# Fitting a minibinder to the sheet of a SnoaL-like protein

An exposed β-sheet poses an awkward chemical problem. Its side chains stand in rows, with greasy, aromatic and polar groups side by side, and a partner that covers the greasy ones also takes water away from their polar neighbours. The target here, a SnoaL-like domain-containing protein from the Bacteroidota/Chlorobiota group, presents such a surface.

Target sequence: MSLSSTAEAIKHYKVTFNWKTGFESWSKVPTTMNYHMLAPNLGLEATGADEIRDIIFGFCTENELEQELVDIIEHGQYVTCMLNLKTKSGDSIQCVEVFLLDEEGRVDKIWAL

The binder is a 69-residue miniprotein that meets it with strands and loops of its own.

Starting binder sequence: MKLVSVLKGEEAIMYKLVDPEDPDNIVIYIMDVKDRDPDIFLMIVYDYKKKKLKVGEITREELEELLNS

Folding the sequences together gives this model.
């Protein structure tokens, strides 16, 4: 099953993710203006590009977060990523990220579980 | 499967279930996303040992069966 163009952009972002270089490939992922991300296990929440940059990417930089994309599935308007995360302390964390796309294929909601 | 948490947010209710015999490796997330069909739920199953992700949908009746098991 081939991925939509937005899901391919998400995959590219996950594969090229690098906390050192400022998350440039995220800019290729189409989003709504006020898209919302919730990471409840980390106590993080952000709405819109400025907060995503400051809060979410800031968290990734502060913790020197590394990601491995283990699997990605698109089902309906959902793109779901299975991830392994690693922090500077050496901890490995299992994470699932869910992206909800609007009818135009833009990311509108993100949950990091 | 055993329910281990429920997170109620403004945009979704998120249920987390684990296999009690292998809770670190077999996890199910069920999402009741607001502004979507209230009787259809996103179901995410991951098996960390097999590095396998499954995504699908379940009905309200199926969710109730999982929660009562």
């Amino acid at each position: 099953m081939s991925l939509s163009s937005t899901a391919e952009a998400i995959k590219h972002y996950k594969v090229t993710f690098n906390w050192k270089t400022g998350f440039e490939s995220w800019s290729k992922v189409p989003t709504t203006m006020n898209y919302h991300m919730l990471a409840p296990n980390l106590g993080l929440e952000a709405t819109g590009a400025d907060e995503i940059r400051d809060i979410i990417f800031g968290f990734c930089t502060e913790n020197e977060l590394e990601q491995e994309l283990v699997d990605i599935i698109e089902h309906g308007q959902y793109v779901t990523c299975m991830l392994n995360l690693k922090t500077k302390s050496g901890d490995s964390i299992q994470c699932v990220e869910v992206f909800l796309l609007d009818e135009e294929g833009r990311v509108d909601k993100i949950w990091a579980l | 499967m055993k329910l281990v948490s429920v997170l109620k947010g403004e945009e979704a209710i998120m249920y987390k279930l684990v296999d009690p015999e292998d809770p670190d490796n077999i996890v199910i997330y069920i999402m009741d996303v607001k502004d979507r069909d209230p009787d259809i739920f996103l179901m995410i199953v991951y098996d960390y040992k097999k590095k396998k992700l499954k995504v699908g949908e379940i009905t309200r009746e199926e969710l109730e069966e999982l929660l009562n098991s």

Nothing here has been tested at the bench, and all structures and effects on binding are a model's predictions. Each design mutates the parent, meaning the best binder so far.

## The rim and the middle of the sheet

The first design, L42R, has much weaker predicted binding than the parent. L42, on binder strand 4, rests against target Y78. Arginine keeps that contact and adds a hydrogen bond to target H75, while binder M14 gains target L113. However, binder V33, R36 and I44 lose their contacts with target W111, Q77 and V96, respectively. The long, charged side chain seems to disturb more than its hydrogen bond repays.

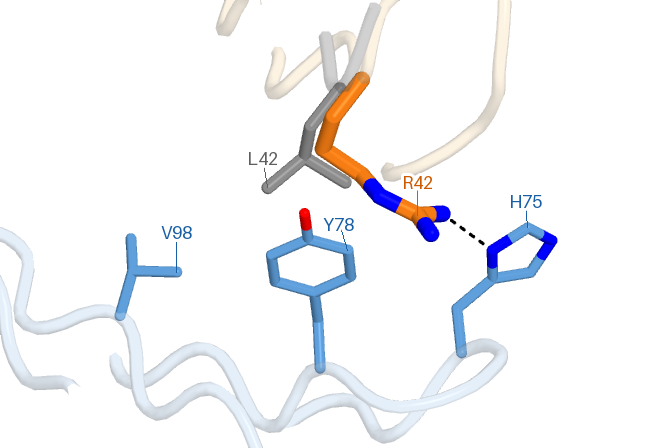
L42R beside target H75, Y78 and V98, with the old side chain in gray, the new one in orange and target residues in blue. The close-ups each come from a single predicted structure, whose polar contacts are dashed; a bond that most other predictions lack is treated as absent in the text.

Y29E, on strand 3, is predicted to impair binding. The tyrosine lies across target V96 and L113, whereas glutamate reaches only L113, and binder M14 also parts from target W111. A carboxylate is probably a poor substitute for a ring over these hydrocarbon side chains.

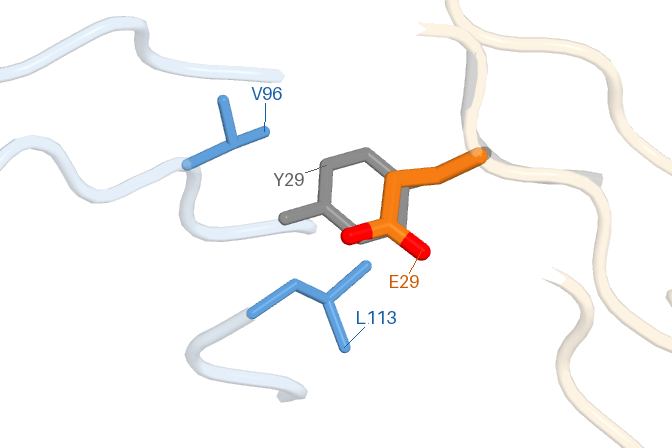
Y29E with target V96 and L113.

With A12H, predicted binding is reduced. This strand 2 alanine sits against target W111. Histidine still touches the tryptophan and now leans on target K109, hydrogen bonding to it. In exchange, packing is lost between binder E11 and target K109, binder V33 and target W111, and binder I44 and target V96. A small residue here may leave its neighbours room to settle.

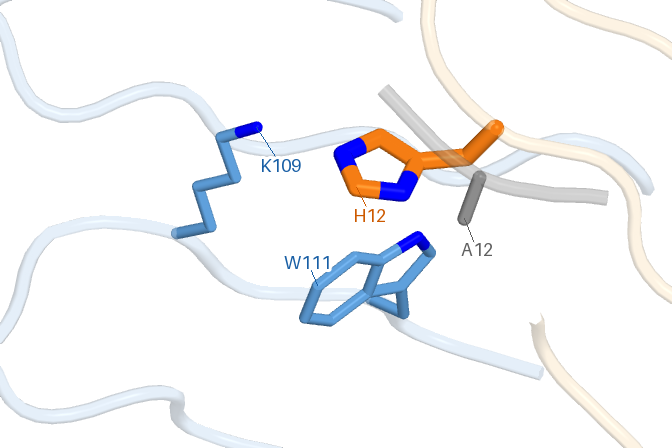
A12H with target K109 and W111.

## The loop facing target Q77

R36H is inferior to the parent by the score. From a binder loop, arginine hydrogen bonds to target Q77. Histidine loses that bond and only grazes target Y78, which suggests it is too short to span the gap.

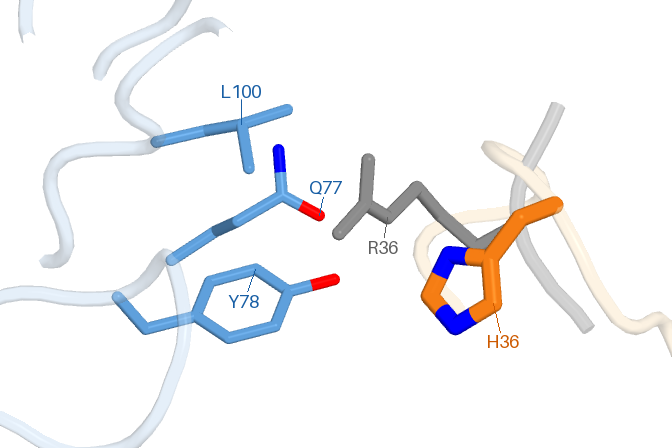
R36H near target Q77, Y78 and L100.

R36K is predicted to be very harmful. Yet lysine keeps both the positive charge and the hydrogen bond to target Q77, and binder M14 and L53 pick up target L113 and C81, respectively. The contacts do not explain the drop. Taken with R36H, it hints that arginine's combination of reach and a flat guanidinium group matters.

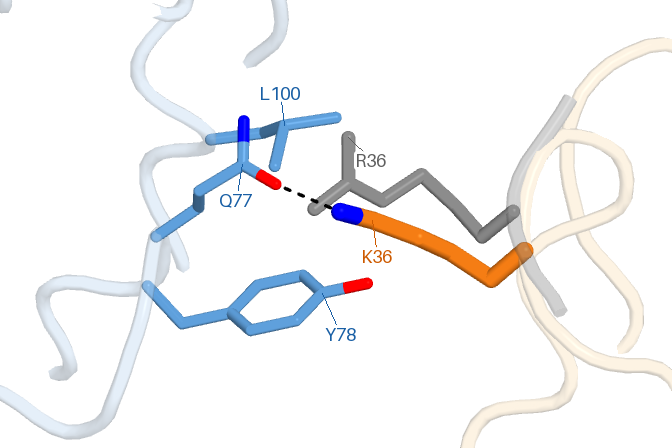
R36K near target Q77, Y78 and L100.

## Across binder strands 3 and 5

Predicted binding is far weaker with V55Q. The strand 5 valine nestles among target I73, H75 and T80. Glutamine stays against I73 and H75 but replaces the packing on T80 with a hydrogen bond. Elsewhere, binder L53 gains target C81 and binder I44 loses target V96. The new bond probably cannot pay for stripping water from an amide and accommodating a longer chain.

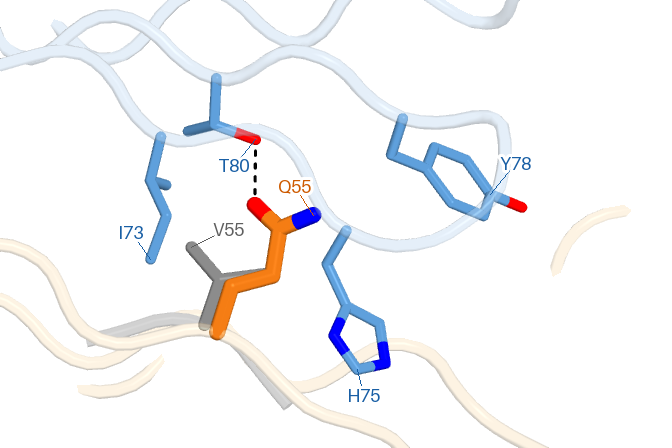
V55Q among target I73, H75, Y78 and T80.

Y29G is predicted to impair binding severely. Where tyrosine covers target V96 and L113, glycine scarcely reaches L113, although binder M14 now meets that leucine. Glycine also tends to destabilize strands. Since glutamate retains some packing and costs less, side-chain coverage appears to count at this position.

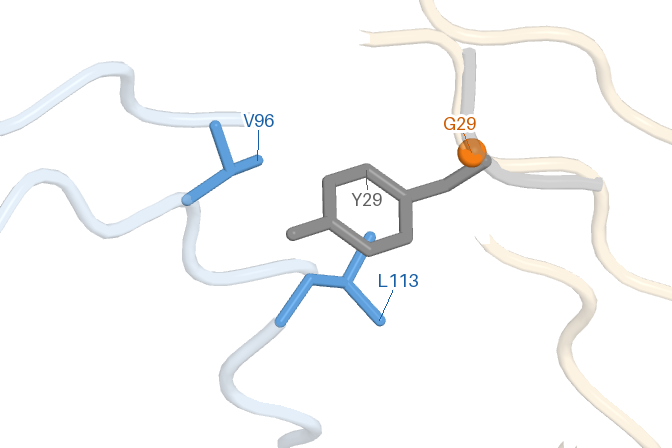
Y29G with target V96 and L113.

K51Q leaves predicted binding essentially unchanged. On strand 5, lysine touches target V70, while glutamine instead contacts target M82 and hydrogen bonds to target N84. Binder Y29 also slips off target V96. The gains and losses may cancel, and the mutation is not kept.

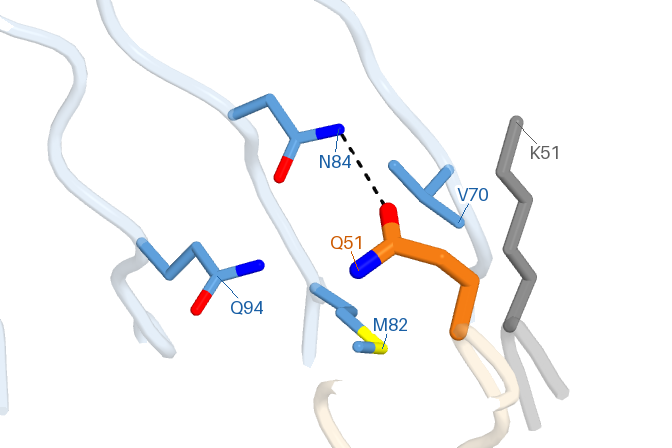
K51Q with target V70, M82, N84 and Q94.

By the score, V33I is inferior. Valine on strand 3 bridges target Y78 and W111. Isoleucine holds only Y78, and a new contact between binder M14 and target L113 apparently does not compensate. Both side chains are hydrophobic, so shape is the likely issue.

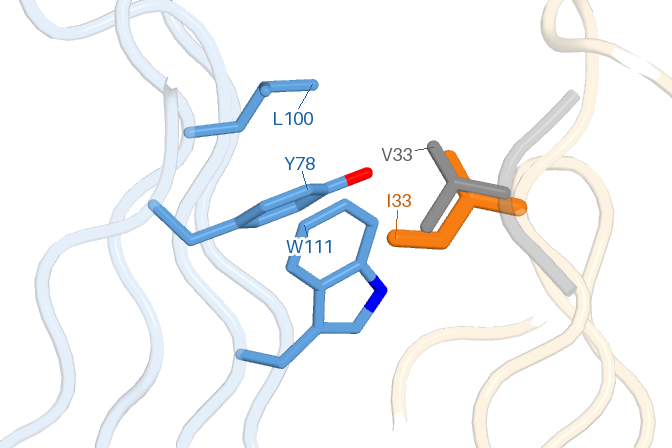
V33I with target Y78, L100 and W111.

V55N is predicted to be harmful. Like glutamine, asparagine keeps target I73 and H75 and trades valine's packing on target T80 for a hydrogen bond. Binder M14 shifts from target W111 to L113, binder Y29 loses target L113, and binder V33 loses target Y78, while binder Y46 and L53 gain target V70 and C81. An amide again seems ill suited to this spot, though the shorter one costs less.

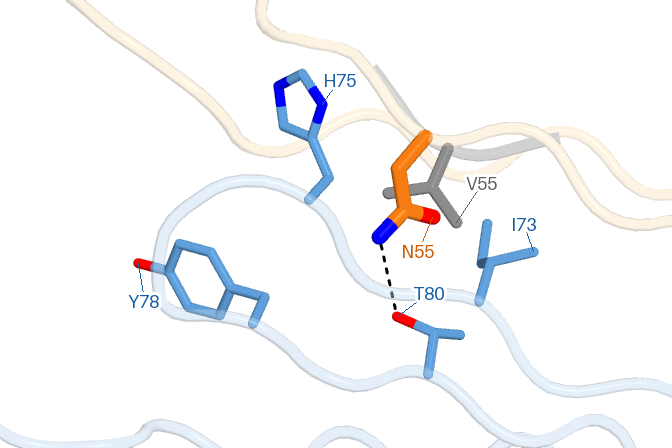
V55N among target I73, H75, Y78 and T80.

## Strand 4 and the patch around target W111

V45S, made like every design so far on the starting sequence, is predicted to improve binding. Neither valine nor serine at this strand 4 position makes lasting contact with the target, so the contacts offer no explanation. Its binder neighbours I44 and Y46 do face the target, and an indirect effect on how the strand sits is possible. This design becomes the parent.

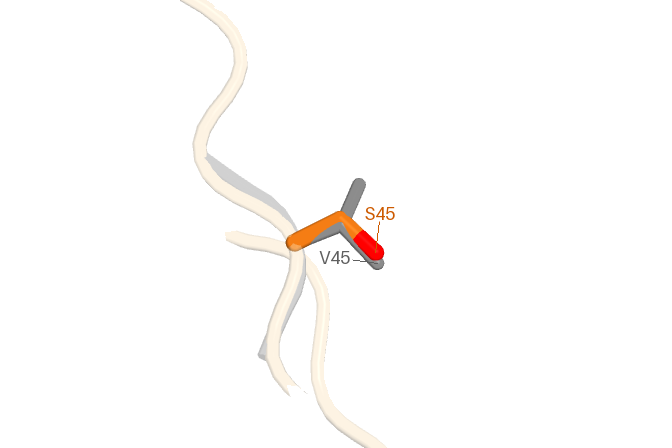
V45S, with no target residue close enough to be drawn.

Adding M14I makes predicted binding stronger. Methionine on strand 2 lies against target W111, and isoleucine covers both W111 and target L113. Methionine also reaches L113 in several inferior designs, so that contact alone guarantees nothing. Isoleucine is less flexible and well suited to strands, which may let it hold the patch more steadily. The parent now carries V45S+M14I.

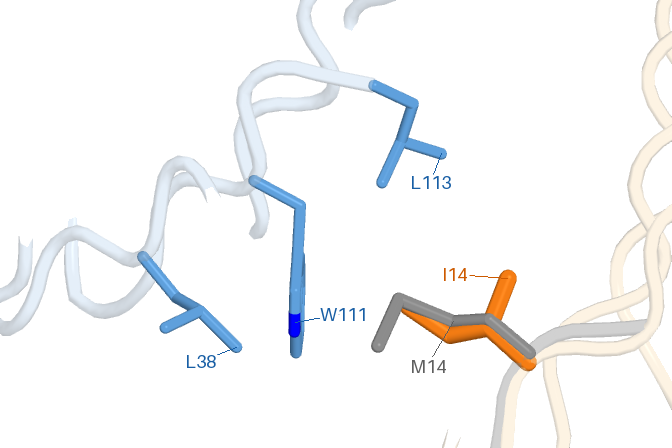
M14I with target L38, W111 and L113.

## Strand 5 and the loop before it

Y48H is predicted to be harmless, ranking about level with the new parent. The loop tyrosine hydrogen bonds to target N84 and rests on target Q94, and histidine keeps only the latter contact. Binder Y29 gains target V96 as binder K51 loses target V70. The bond to N84 looks dispensable here, but the mutation brings no advantage and is left behind.

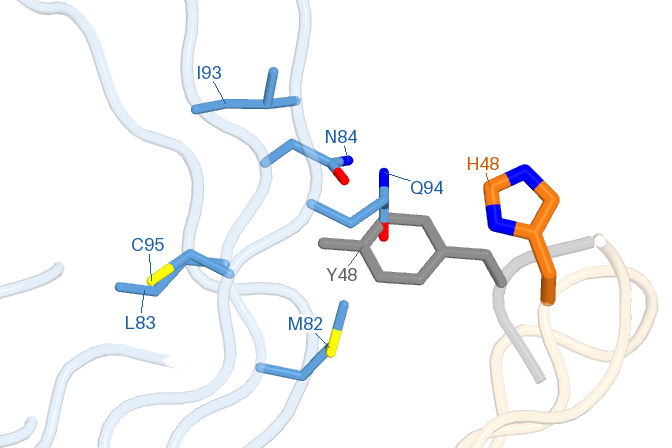
Y48H with nearby target residues, including M82, N84 and Q94.

L53N reduces predicted binding. This strand 5 leucine spreads over target D71, I73, T80 and M82. Asparagine retains D71 and I73 but lets go of T80 and M82, plausibly because a small amide cannot replace leucine's hydrocarbon surface.

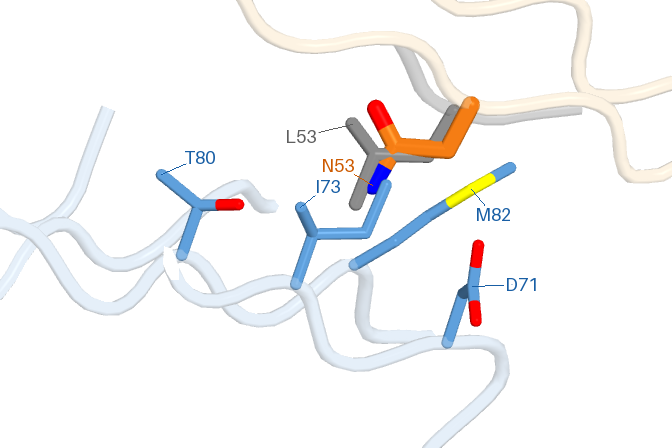
L53N with target D71, I73, T80 and M82.

For K54E, predicted binding is about the same, and the parent stays. Lysine and glutamate alike only brush target I73. Side chains alternate sides along a strand, so this one, between binder L53 and V55, probably points away from the target, where a charge reversal matters little.

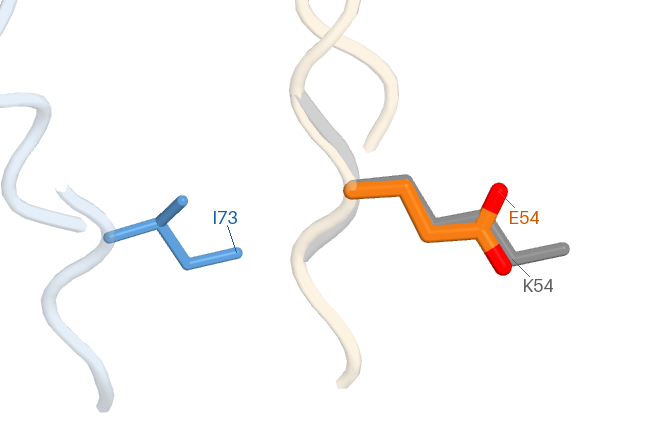
K54E near target I73.

V55I comes out inferior by the score. Isoleucine touches target I73, H75 and T80 just as valine does, but binder I44 loses target V96. Even one added carbon may nudge the sheets out of their fit. Alongside the amide designs, this suggests that size matters here as well as polarity.

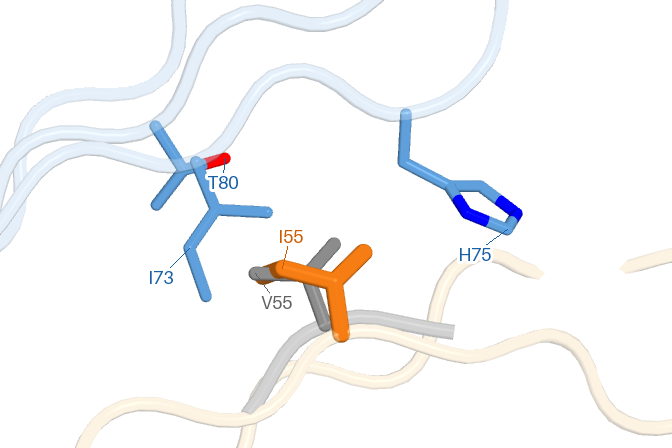
V55I among target I73, H75 and T80.

## What the target asks of a binder

The best design overall is V45S+M14I, with predicted binding far stronger than that of the starting binder and a confidently modelled interface.

Final binder sequence: MKLVSVLKGEEAIIYKLVDPEDPDNIVIYIMDVKDRDPDIFLMISYDYKKKKLKVGEITREELEELLNS

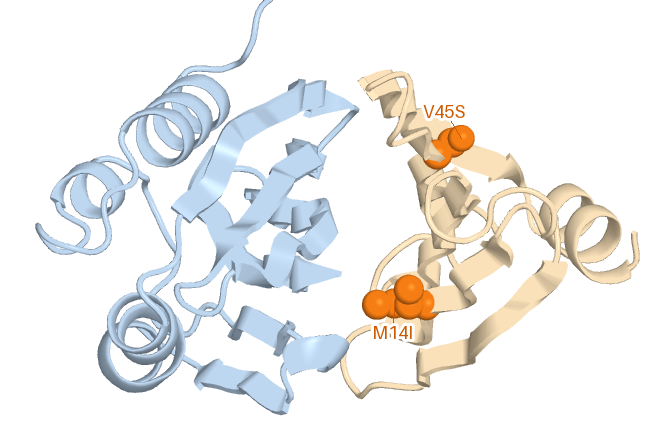
The whole final complex, with the target in pale blue, the binder in pale orange and the side chains changed by V45S+M14I as orange spheres.

The predictions favor a closely fitted, largely hydrophobic face. Around target W111 and L113, that means a small A12, a branched I14 and an aromatic Y29 on the binder. Target Y78 is best served by binder V33 and L42, and the patch around target I73 and T80 by binder L53 and a compact V55. Binder M31, I44 and Y46 cover the middle of the sheet, though no design varies them. Facing target Q77, arginine is preferred at binder position 36 over both lysine and histidine.

Binder positions 48, 51 and 54 tolerate the substitutions tried, and serine is favored over valine at 45 despite having no steady target contact. The predictions argue against putting charges or amides in place of well-packed hydrophobic side chains, removing the ring at binder position 29, or enlarging the residues at 12, 33 and 55. On this surface, a new hydrogen bond is not expected to make up for disturbed packing.